Editing a minibinder against a transport-associated OB domain protein

The starting design is an 86-residue minibinder that lays its fourth strand alongside a strand of its target, a transport-associated OB type 2 domain-containing protein from a Candidatus Bathyarchaeota archaeon. All structures and binding changes here are computed predictions rather than experimental observations.

Target, possibly a single domain of the protein: MRKGRILQVGTPRELYMRPKSIFVAHFVGEANFLEGYVDALQGGEATVRLRGDLLVQVRGADARLGERIVLSIRPEALTIRRGRSNDVNSLPGRVERVMFEGVNMRYEIRLDNEDLLVVVRPTLLGDSYEVGERVSVSFSPDKVMVFPYPKRGLRGELSLE

Starting design: SKNILTHTNDDGYRVGYNKDTKILVIVVGEEGEPQLILVAEGVDEEEFEFFKNLSKKQRKKLYKFAKKYMKNPSPDGFEELIKLLQ

The predicted pose of the binder on its target:
Amino acid sequence: MRKGRILQVGTPRELYMRPKSIFVAHFVGEANFLEGYVDALQGGEATVRLRGDLLVQVRGADARLGERIVLSIRPEALTIRRGRSNDVNSLPGRVERVMFEGVNMRYEIRLDNEDLLVVVRPTLLGDSYEVGERVSVSFSPDKVMVFPYPKRGLRGELSLE
Amino acid sequence: SKNILTHTNDDGYRVGYNKDTKILVIVVGEEGEPQLILVAEGVDEEEFEFFKNLSKKQRKKLYKFAKKYMKNPSPDGFEELIKLLQ
């Protein structure tokens, strides 16, 4: 009985930029994962409904209306700013942790819908933020990868406990 | 994760394996060439041990296979790879 199969082969950059599965996205580099459903499809973009009824736009999704999906966003593809925003793909939250990593600052942001996002910004660029501060985390629709929701669930599929 | 097993050689050959998901990840290099990453699913621990213990000659064959596979993927590629390396 045959079991094993190759999922993907490529350079580190190719797998980082274009992983074909949530497993590859997770193994080759840090990624944020957000669960949602496809709420609408129009003009090469999808509207995705996240937990807490937050709506975001993603481009180039190969998904069907009503499908349960996982969004993957690299920490350095996220932007952060002080305060609230009504901009498309701007998610409200608060800074939960701040870490100085040298060339980069790392922020853990607790979104109002209780999802956690990691944001990585160059240390020398932009503002700094403190624990407890109200922020908005934003991303471009073309910086989001879309995957089918895994049968084992997100935590089970990524061996997170 | 505690269920991820990793093996690394001095020449940059790395093999990672997740016992829960049965996912194998191989990072393999060749002098003067870009590194390649091969990801496979449905891999058991015996197969992980096999890839962990590849010789230098076998790792060169693996790299060449991976380059060829990128251009012409095959549904039987994993089985073909194991047979090639035996």

Binder Ile37, Val39 and Glu41 make backbone hydrogen bonds along target Arg5 to Gly10. The binder's helices cover target Ile6 and Val9, while its third strand meets the target helix bearing Phe23 and Phe27. Each mutant is built on and compared with the reference, the best design so far.

The first mutant, S1L, T21I and V39N, is disfavored by the calculation. Binder Asn39 keeps the strand pairing and adds a hydrogen bond to target Gln8, but loses valine's packing against Leu7. A polar amide probably suits this greasy spot poorly, and the new contacts of binder Ile21 with target Phe23 and Glu157 do not rescue the mutant.

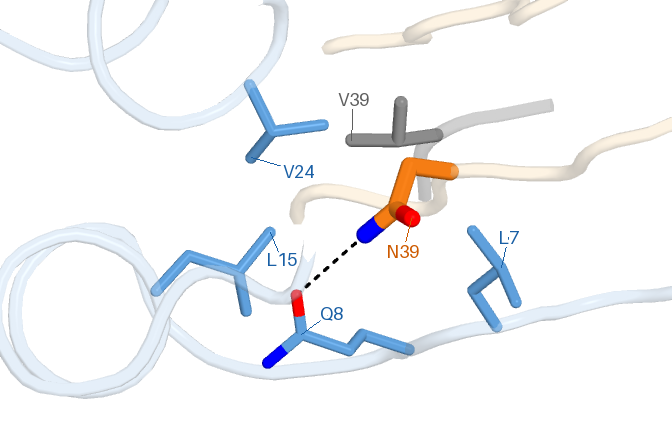
V39N, with the old side chain gray, the new one orange, and target Leu7, Gln8, Leu15 and Val24 blue. Each close-up shows one of several predicted models, with close polar atoms joined by dashes; a bond that most other predictions lack is treated as absent in the text.

With A40M, G77W and F78M, predicted binding is about unchanged, so the reference stays. Binder positions 40 and 77 only graze the target, before and after. Met78, in the binder's third helix, still lies against target Gly4 and Arg5 but lets go of Ile6.

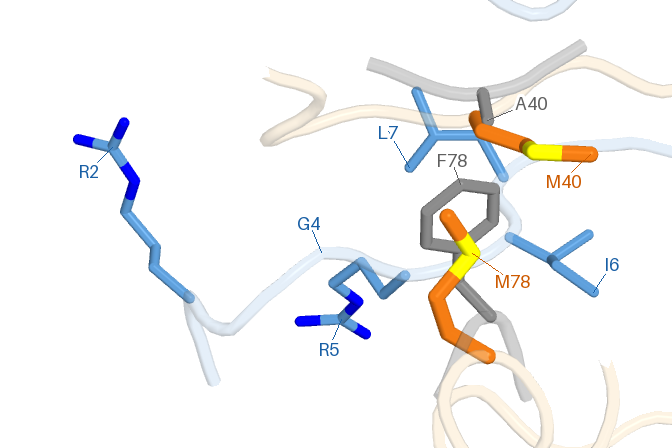
F78M and A40M beside target Gly4, Arg5, Ile6 and Leu7.

The calculation favors I23E, V25A and G42D, and this mutant becomes the reference. On the binder's third strand, Glu23 still leans on target Phe23 and adds a hydrogen bond to Ser21, despite the nearby negative charge of Glu157. Binder Ala25 touches target Phe23 as well as Phe27, and binder Asp42 extends the backbone pairing to target Gly4. Any of these could contribute.

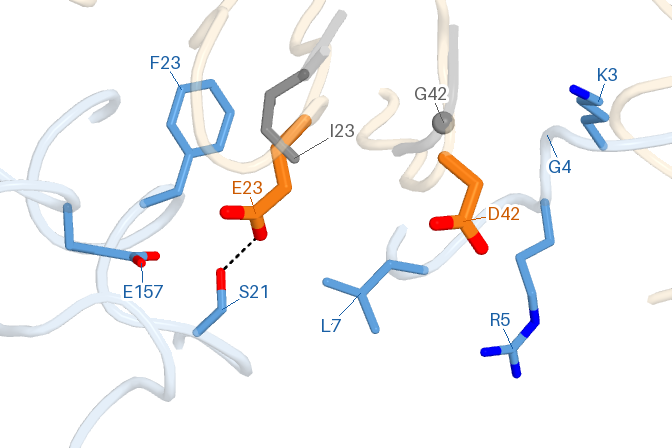
I23E and G42D with target Gly4, Ser21, Phe23 and Glu157.

Next come E23W, M70W and F78V, which together are disfavored. Binder Trp23 keeps contact with target Phe23 but loses the Ser21 bond, and the shorter binder Val78 no longer covers target Arg5 and Ile6. These losses seem to outweigh the gains, which include a hydrogen bond from binder Trp70 to target Glu14.

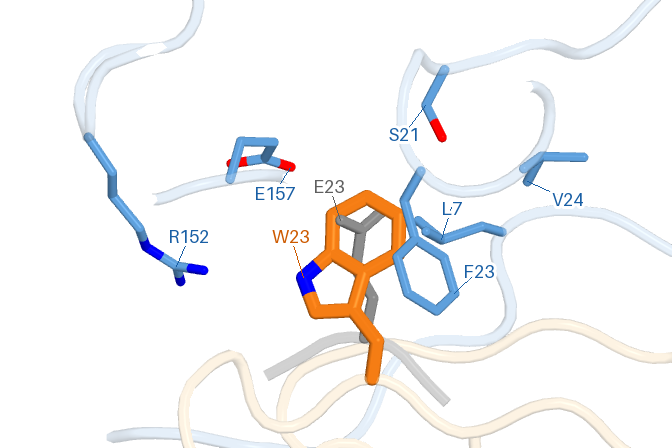
E23W near target Ser21, Phe23 and Val24.

The mutant E23G, L36E and E41K is also disfavored. Lacking a side chain, binder Gly23 gives up target Ser21 and most of its contact with Phe23. Binder Lys41 trades the salt bridge with target Arg5 for one with Glu157, which brings it near the positive Arg152. Binder Glu36 replaces packing against target Thr11 with a hydrogen bond.

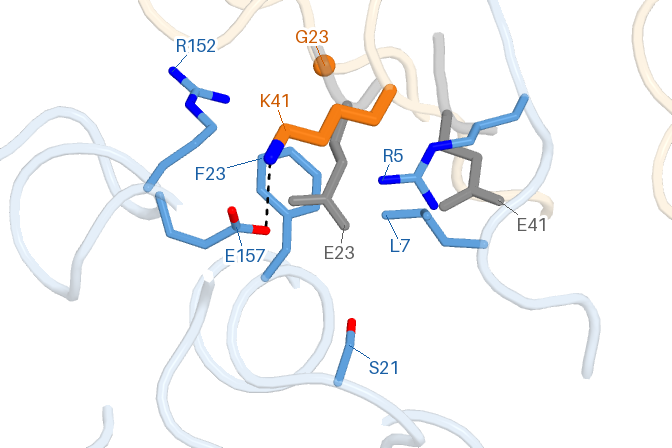
E41K and E23G with target Arg5, Ser21, Phe23, Arg152 and Glu157.

The calculation is indifferent to R14K, N18G and A25V. Binder Lys14 and Val25 preserve the contacts with the target's aromatic helix face. Binder Gly18 loses packing against target Phe23 and a bond to the Glu157 backbone, which suggests that this second-strand side chain is dispensable.

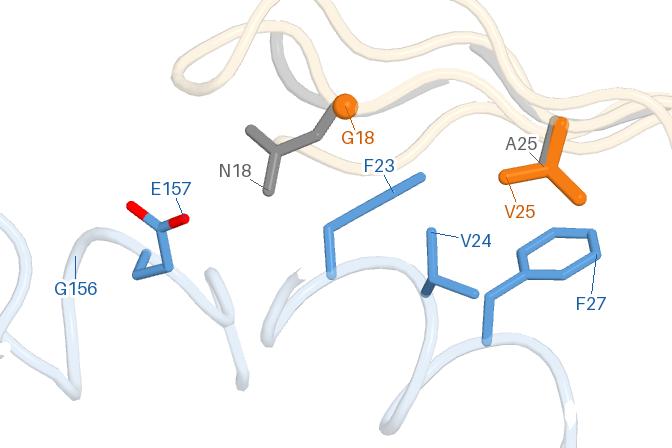
A25V and N18G near target Phe23, Phe27 and Glu157.

Combining D20S, E47F and M70R is favored, and all three edits pass into the reference. Arg70, in the binder's second helix, covers target Val9 and Gly10 as methionine does, while its charged tip adds a salt bridge to Glu14. In a binder loop, Ser20 stays against target Arg152 and gains a hydrogen bond to Glu157, which binder Asn3 now also engages. Binder position 47 has no lasting target contact with either side chain.

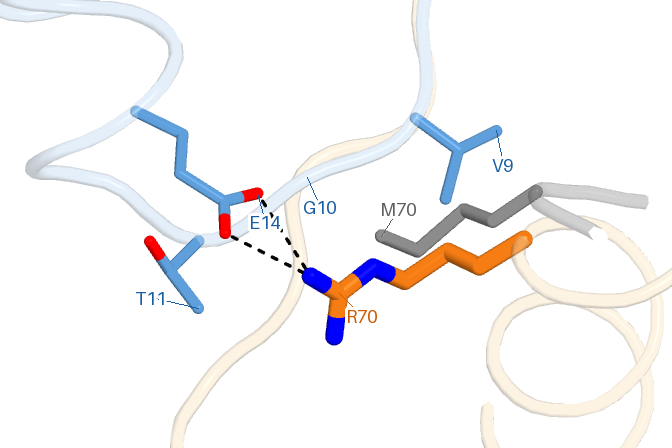
M70R beside target Val9, Gly10, Thr11 and Glu14.

On the fourth strand, I37T, V39S and E41R are disfavored as a set. Backbone pairing survives, but binder Thr37 loses target Pro12, and binder Ser39 loses its packing against target Leu7 and Val24. Binder Arg41 puts a positive charge beside target Arg5 in place of a salt bridge. Pairing alone appears insufficient without matching side chains.

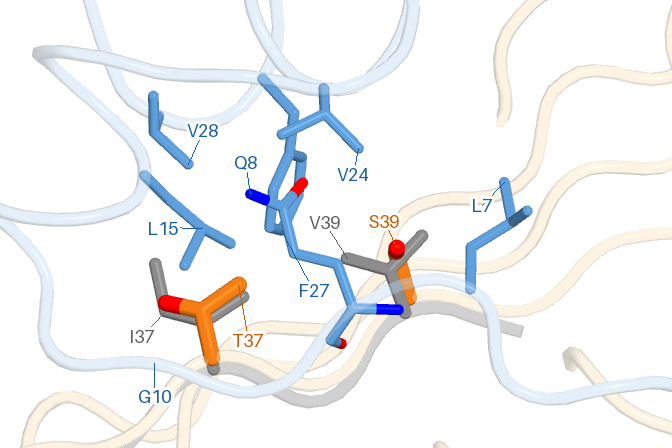
I37T and V39S with target Leu7, Gln8, Gly10, Leu15 and Val24.

The calculation strongly disfavors N3Y, R14F and I37N. Binder Asn37, like threonine, loses target Pro12 and leaves a polar group against Leu15, probably a poor match. Binder Tyr3 also drops the hydrogen bonds to target Glu157 and Ser159, and binder Phe14 cannot supply arginine's bond to the backbone of target Phe27.

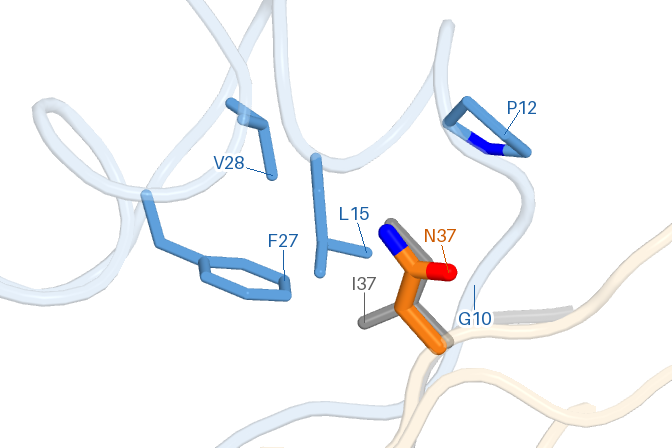
I37N near target Gly10, Pro12 and Leu15.

Little changes overall with N3T, S20Q and F65Y. Binder Thr3 and Gln20 lose their hydrogen bonds to target Glu157 but still rest on nearby residues, and binder Tyr65 eases away from target Ile6. Those polar links look replaceable.

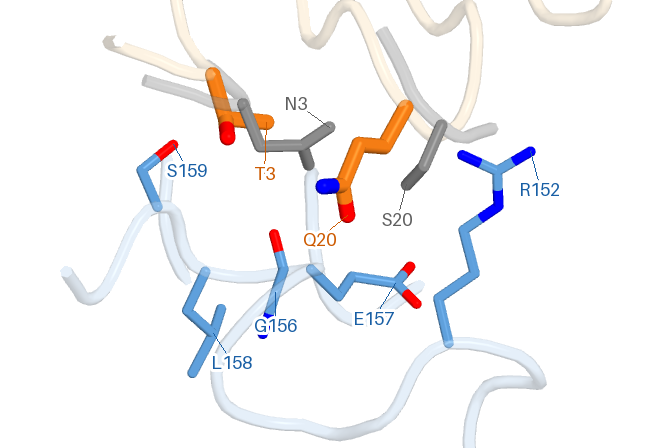
N3T and S20Q beside target Arg152, Gly156, Glu157 and Ser159.

A25V, D42G and R70M restore three starting residues, and the result is neither favored nor disfavored. The backbone bond to target Gly4 and the salt bridge to target Glu14 vanish at little net cost. This points to the remaining edits, I23E, D20S and E47F, as likelier sources of the earlier gains. The reference keeps Ala25, Asp42 and Arg70.

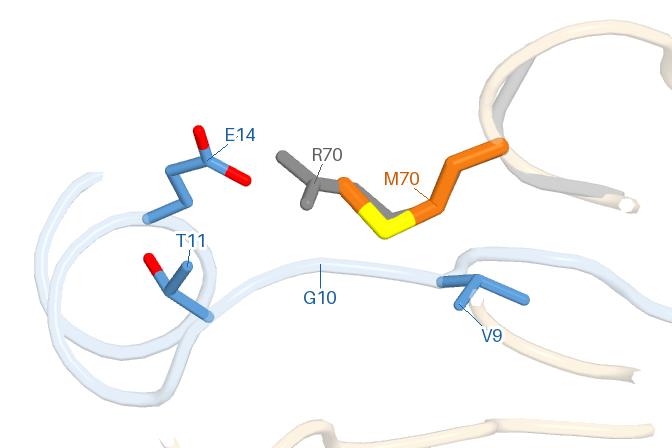
R70M with target Val9, Gly10, Thr11 and Glu14.

The mutant S20T, E23D and F78E is disfavored. Binder Asp23 retains its charge near target Glu157 but loses the Ser21 bond, presumably because it is shorter than glutamate. Binder Glu78 bonds to the backbone of target Ile6, yet placing a charge against that hydrophobic residue may be costly.

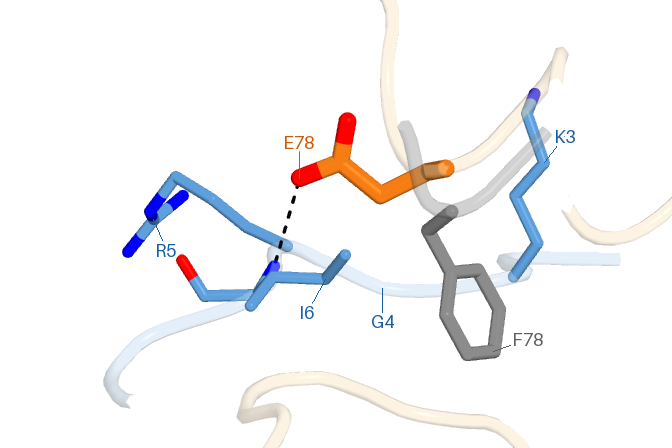
F78E beside target Lys3, Gly4, Arg5 and Ile6.

E23F, Y69F and R70M are strongly disfavored by the calculation. Binder Phe69 keeps tyrosine's contacts, and R70M has already been tolerated in other company. Suspicion therefore falls on binder Phe23, which cannot hydrogen bond to target Ser21. Binder Asn3 and Ile4 also lose their hold on target Glu157 to Ser159.

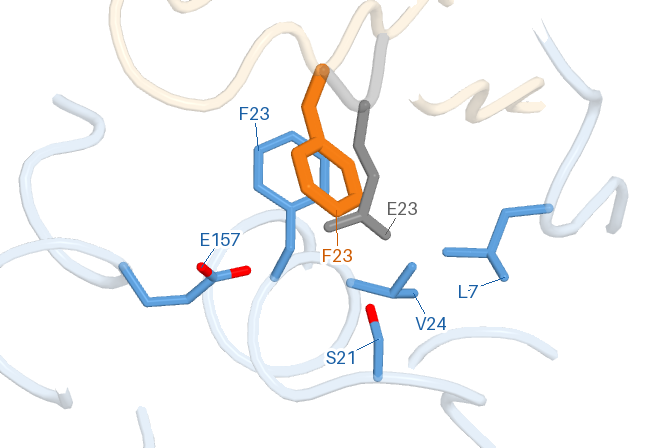
E23F near target Ser21, Phe23 and Glu157.

With E23A, P34Q and V43W, the design is again strongly disfavored. The binder's loop residues Gln34 and Trp43 gain contact with target Thr11 and Gly4, respectively. However, binder Ala23 lacks the bond to target Ser21, and the same contacts of binder Asn3 and Ile4 disappear. Extra loop packing seems a poor substitute.

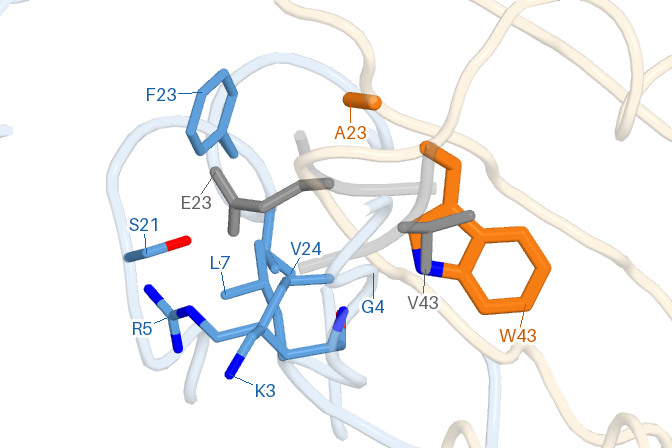
E23A and V43W with target Gly4, Ser21 and Phe23.

R14K, N18H and S20V come out about level with the reference. Binder Lys14 and Val20 give up hydrogen bonds to target Phe27 and Glu157, respectively, while binder His18 bonds to target Ser159 and the Glu157 backbone. This edge of the interface apparently accepts several arrangements.

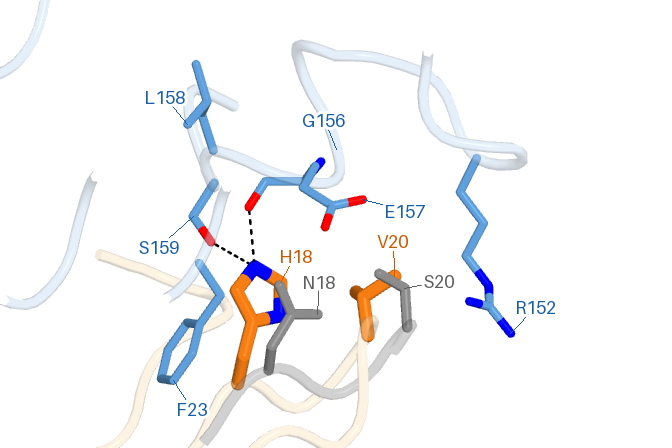
N18H and S20V near target Phe23, Arg152, Glu157 and Ser159.

The calculation strongly disfavors I4M, I37S and F78Y. Binder Ser37 loses target Pro12, as the other polar replacements do. Binder Met4 releases target Leu158, and binder Tyr78 releases target Lys3 and Ile6, so the cost may reflect thinner hydrophobic packing in several places.

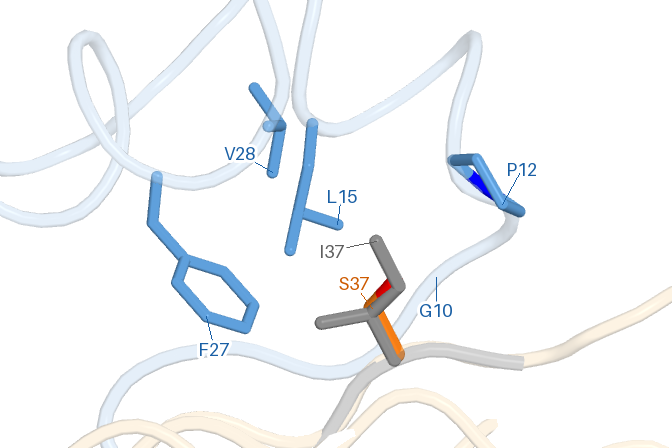
I37S beside target Gly10, Pro12 and Leu15.

The combination S20V, E23I and R70M is strongly disfavored too. Both S20V and R70M occur in neutral mutants, which implicates the return to binder Ile23, although the edits may interact. Isoleucine still touches target Phe23 but offers Ser21 no hydrogen bond.

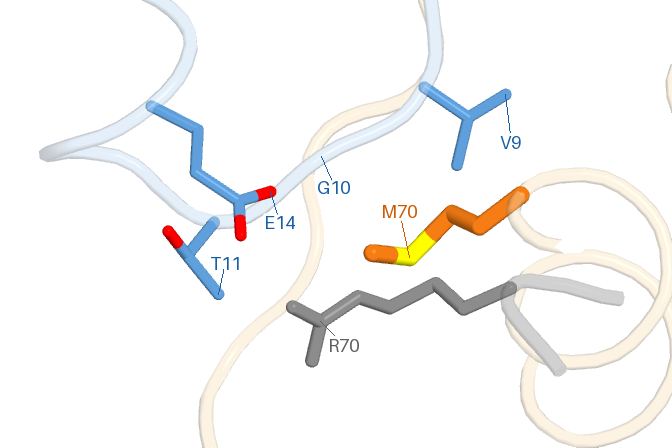
R70M near target Val9, Gly10 and Glu14.

R14G, L38A and E41D give a strongly disfavored mutant. Binder Asp41 keeps both the backbone bond and the salt bridge to target Arg5, so the other edits are likelier causes. Binder Gly14 abandons target Phe27, and binder Ala38 is too short to cover target Ile6 and Val9 as leucine does.

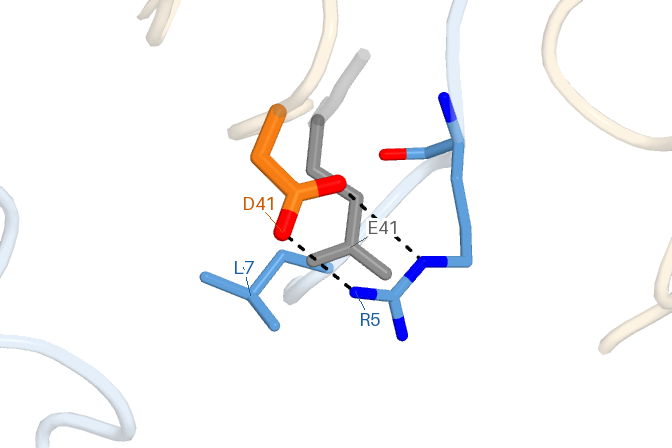
E41D with target Arg5 and Leu7.

The best design is therefore the seventh mutant, which carries D20S, I23E, V25A, G42D, E47F and M70R. The calculation strongly favors it over the start and predicts its interface with confidence.

Final design: SKNILTHTNDDGYRVGYNKSTKELAIVVGEEGEPQLILVAEDVDEEFFEFFKNLSKKQRKKLYKFAKKYRKNPSPDGFEELIKLLQ

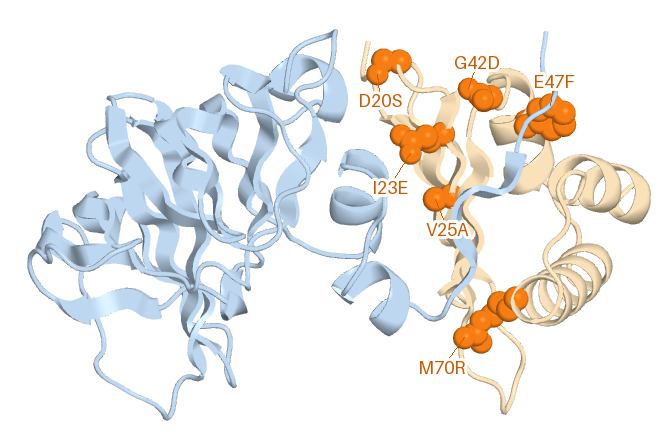
The final complex, with the target pale blue, the binder pale orange, and side chains that differ from the start as orange spheres.

What this target wants has to be inferred from grouped edits. The predictions favor a binder strand paired with target Arg5 to Gly10 and carrying hydrophobic side chains. Binder Ile37 covers target Pro12 and Leu15, binder Leu38 covers target Ile6 and Val9, and binder Val39 covers target Leu7 and Val24. They also favor an acid at binder position 41, facing target Arg5, and a large nonpolar residue such as phenylalanine or methionine at binder position 78.

Against the target helix, the most consistent preference is for binder Glu23, which can lie on target Phe23 while reaching Ser21. Every mutant that replaces it is disfavored. Arginine or lysine at binder position 14 maintains contact with target Phe27, while binder positions 18, 20, 25, 42 and 70 allow more variety. The predictions argue against polar residues at binder positions 37 and 39, a positive charge at 41, and cutting back the side chains at 14 and 38 together.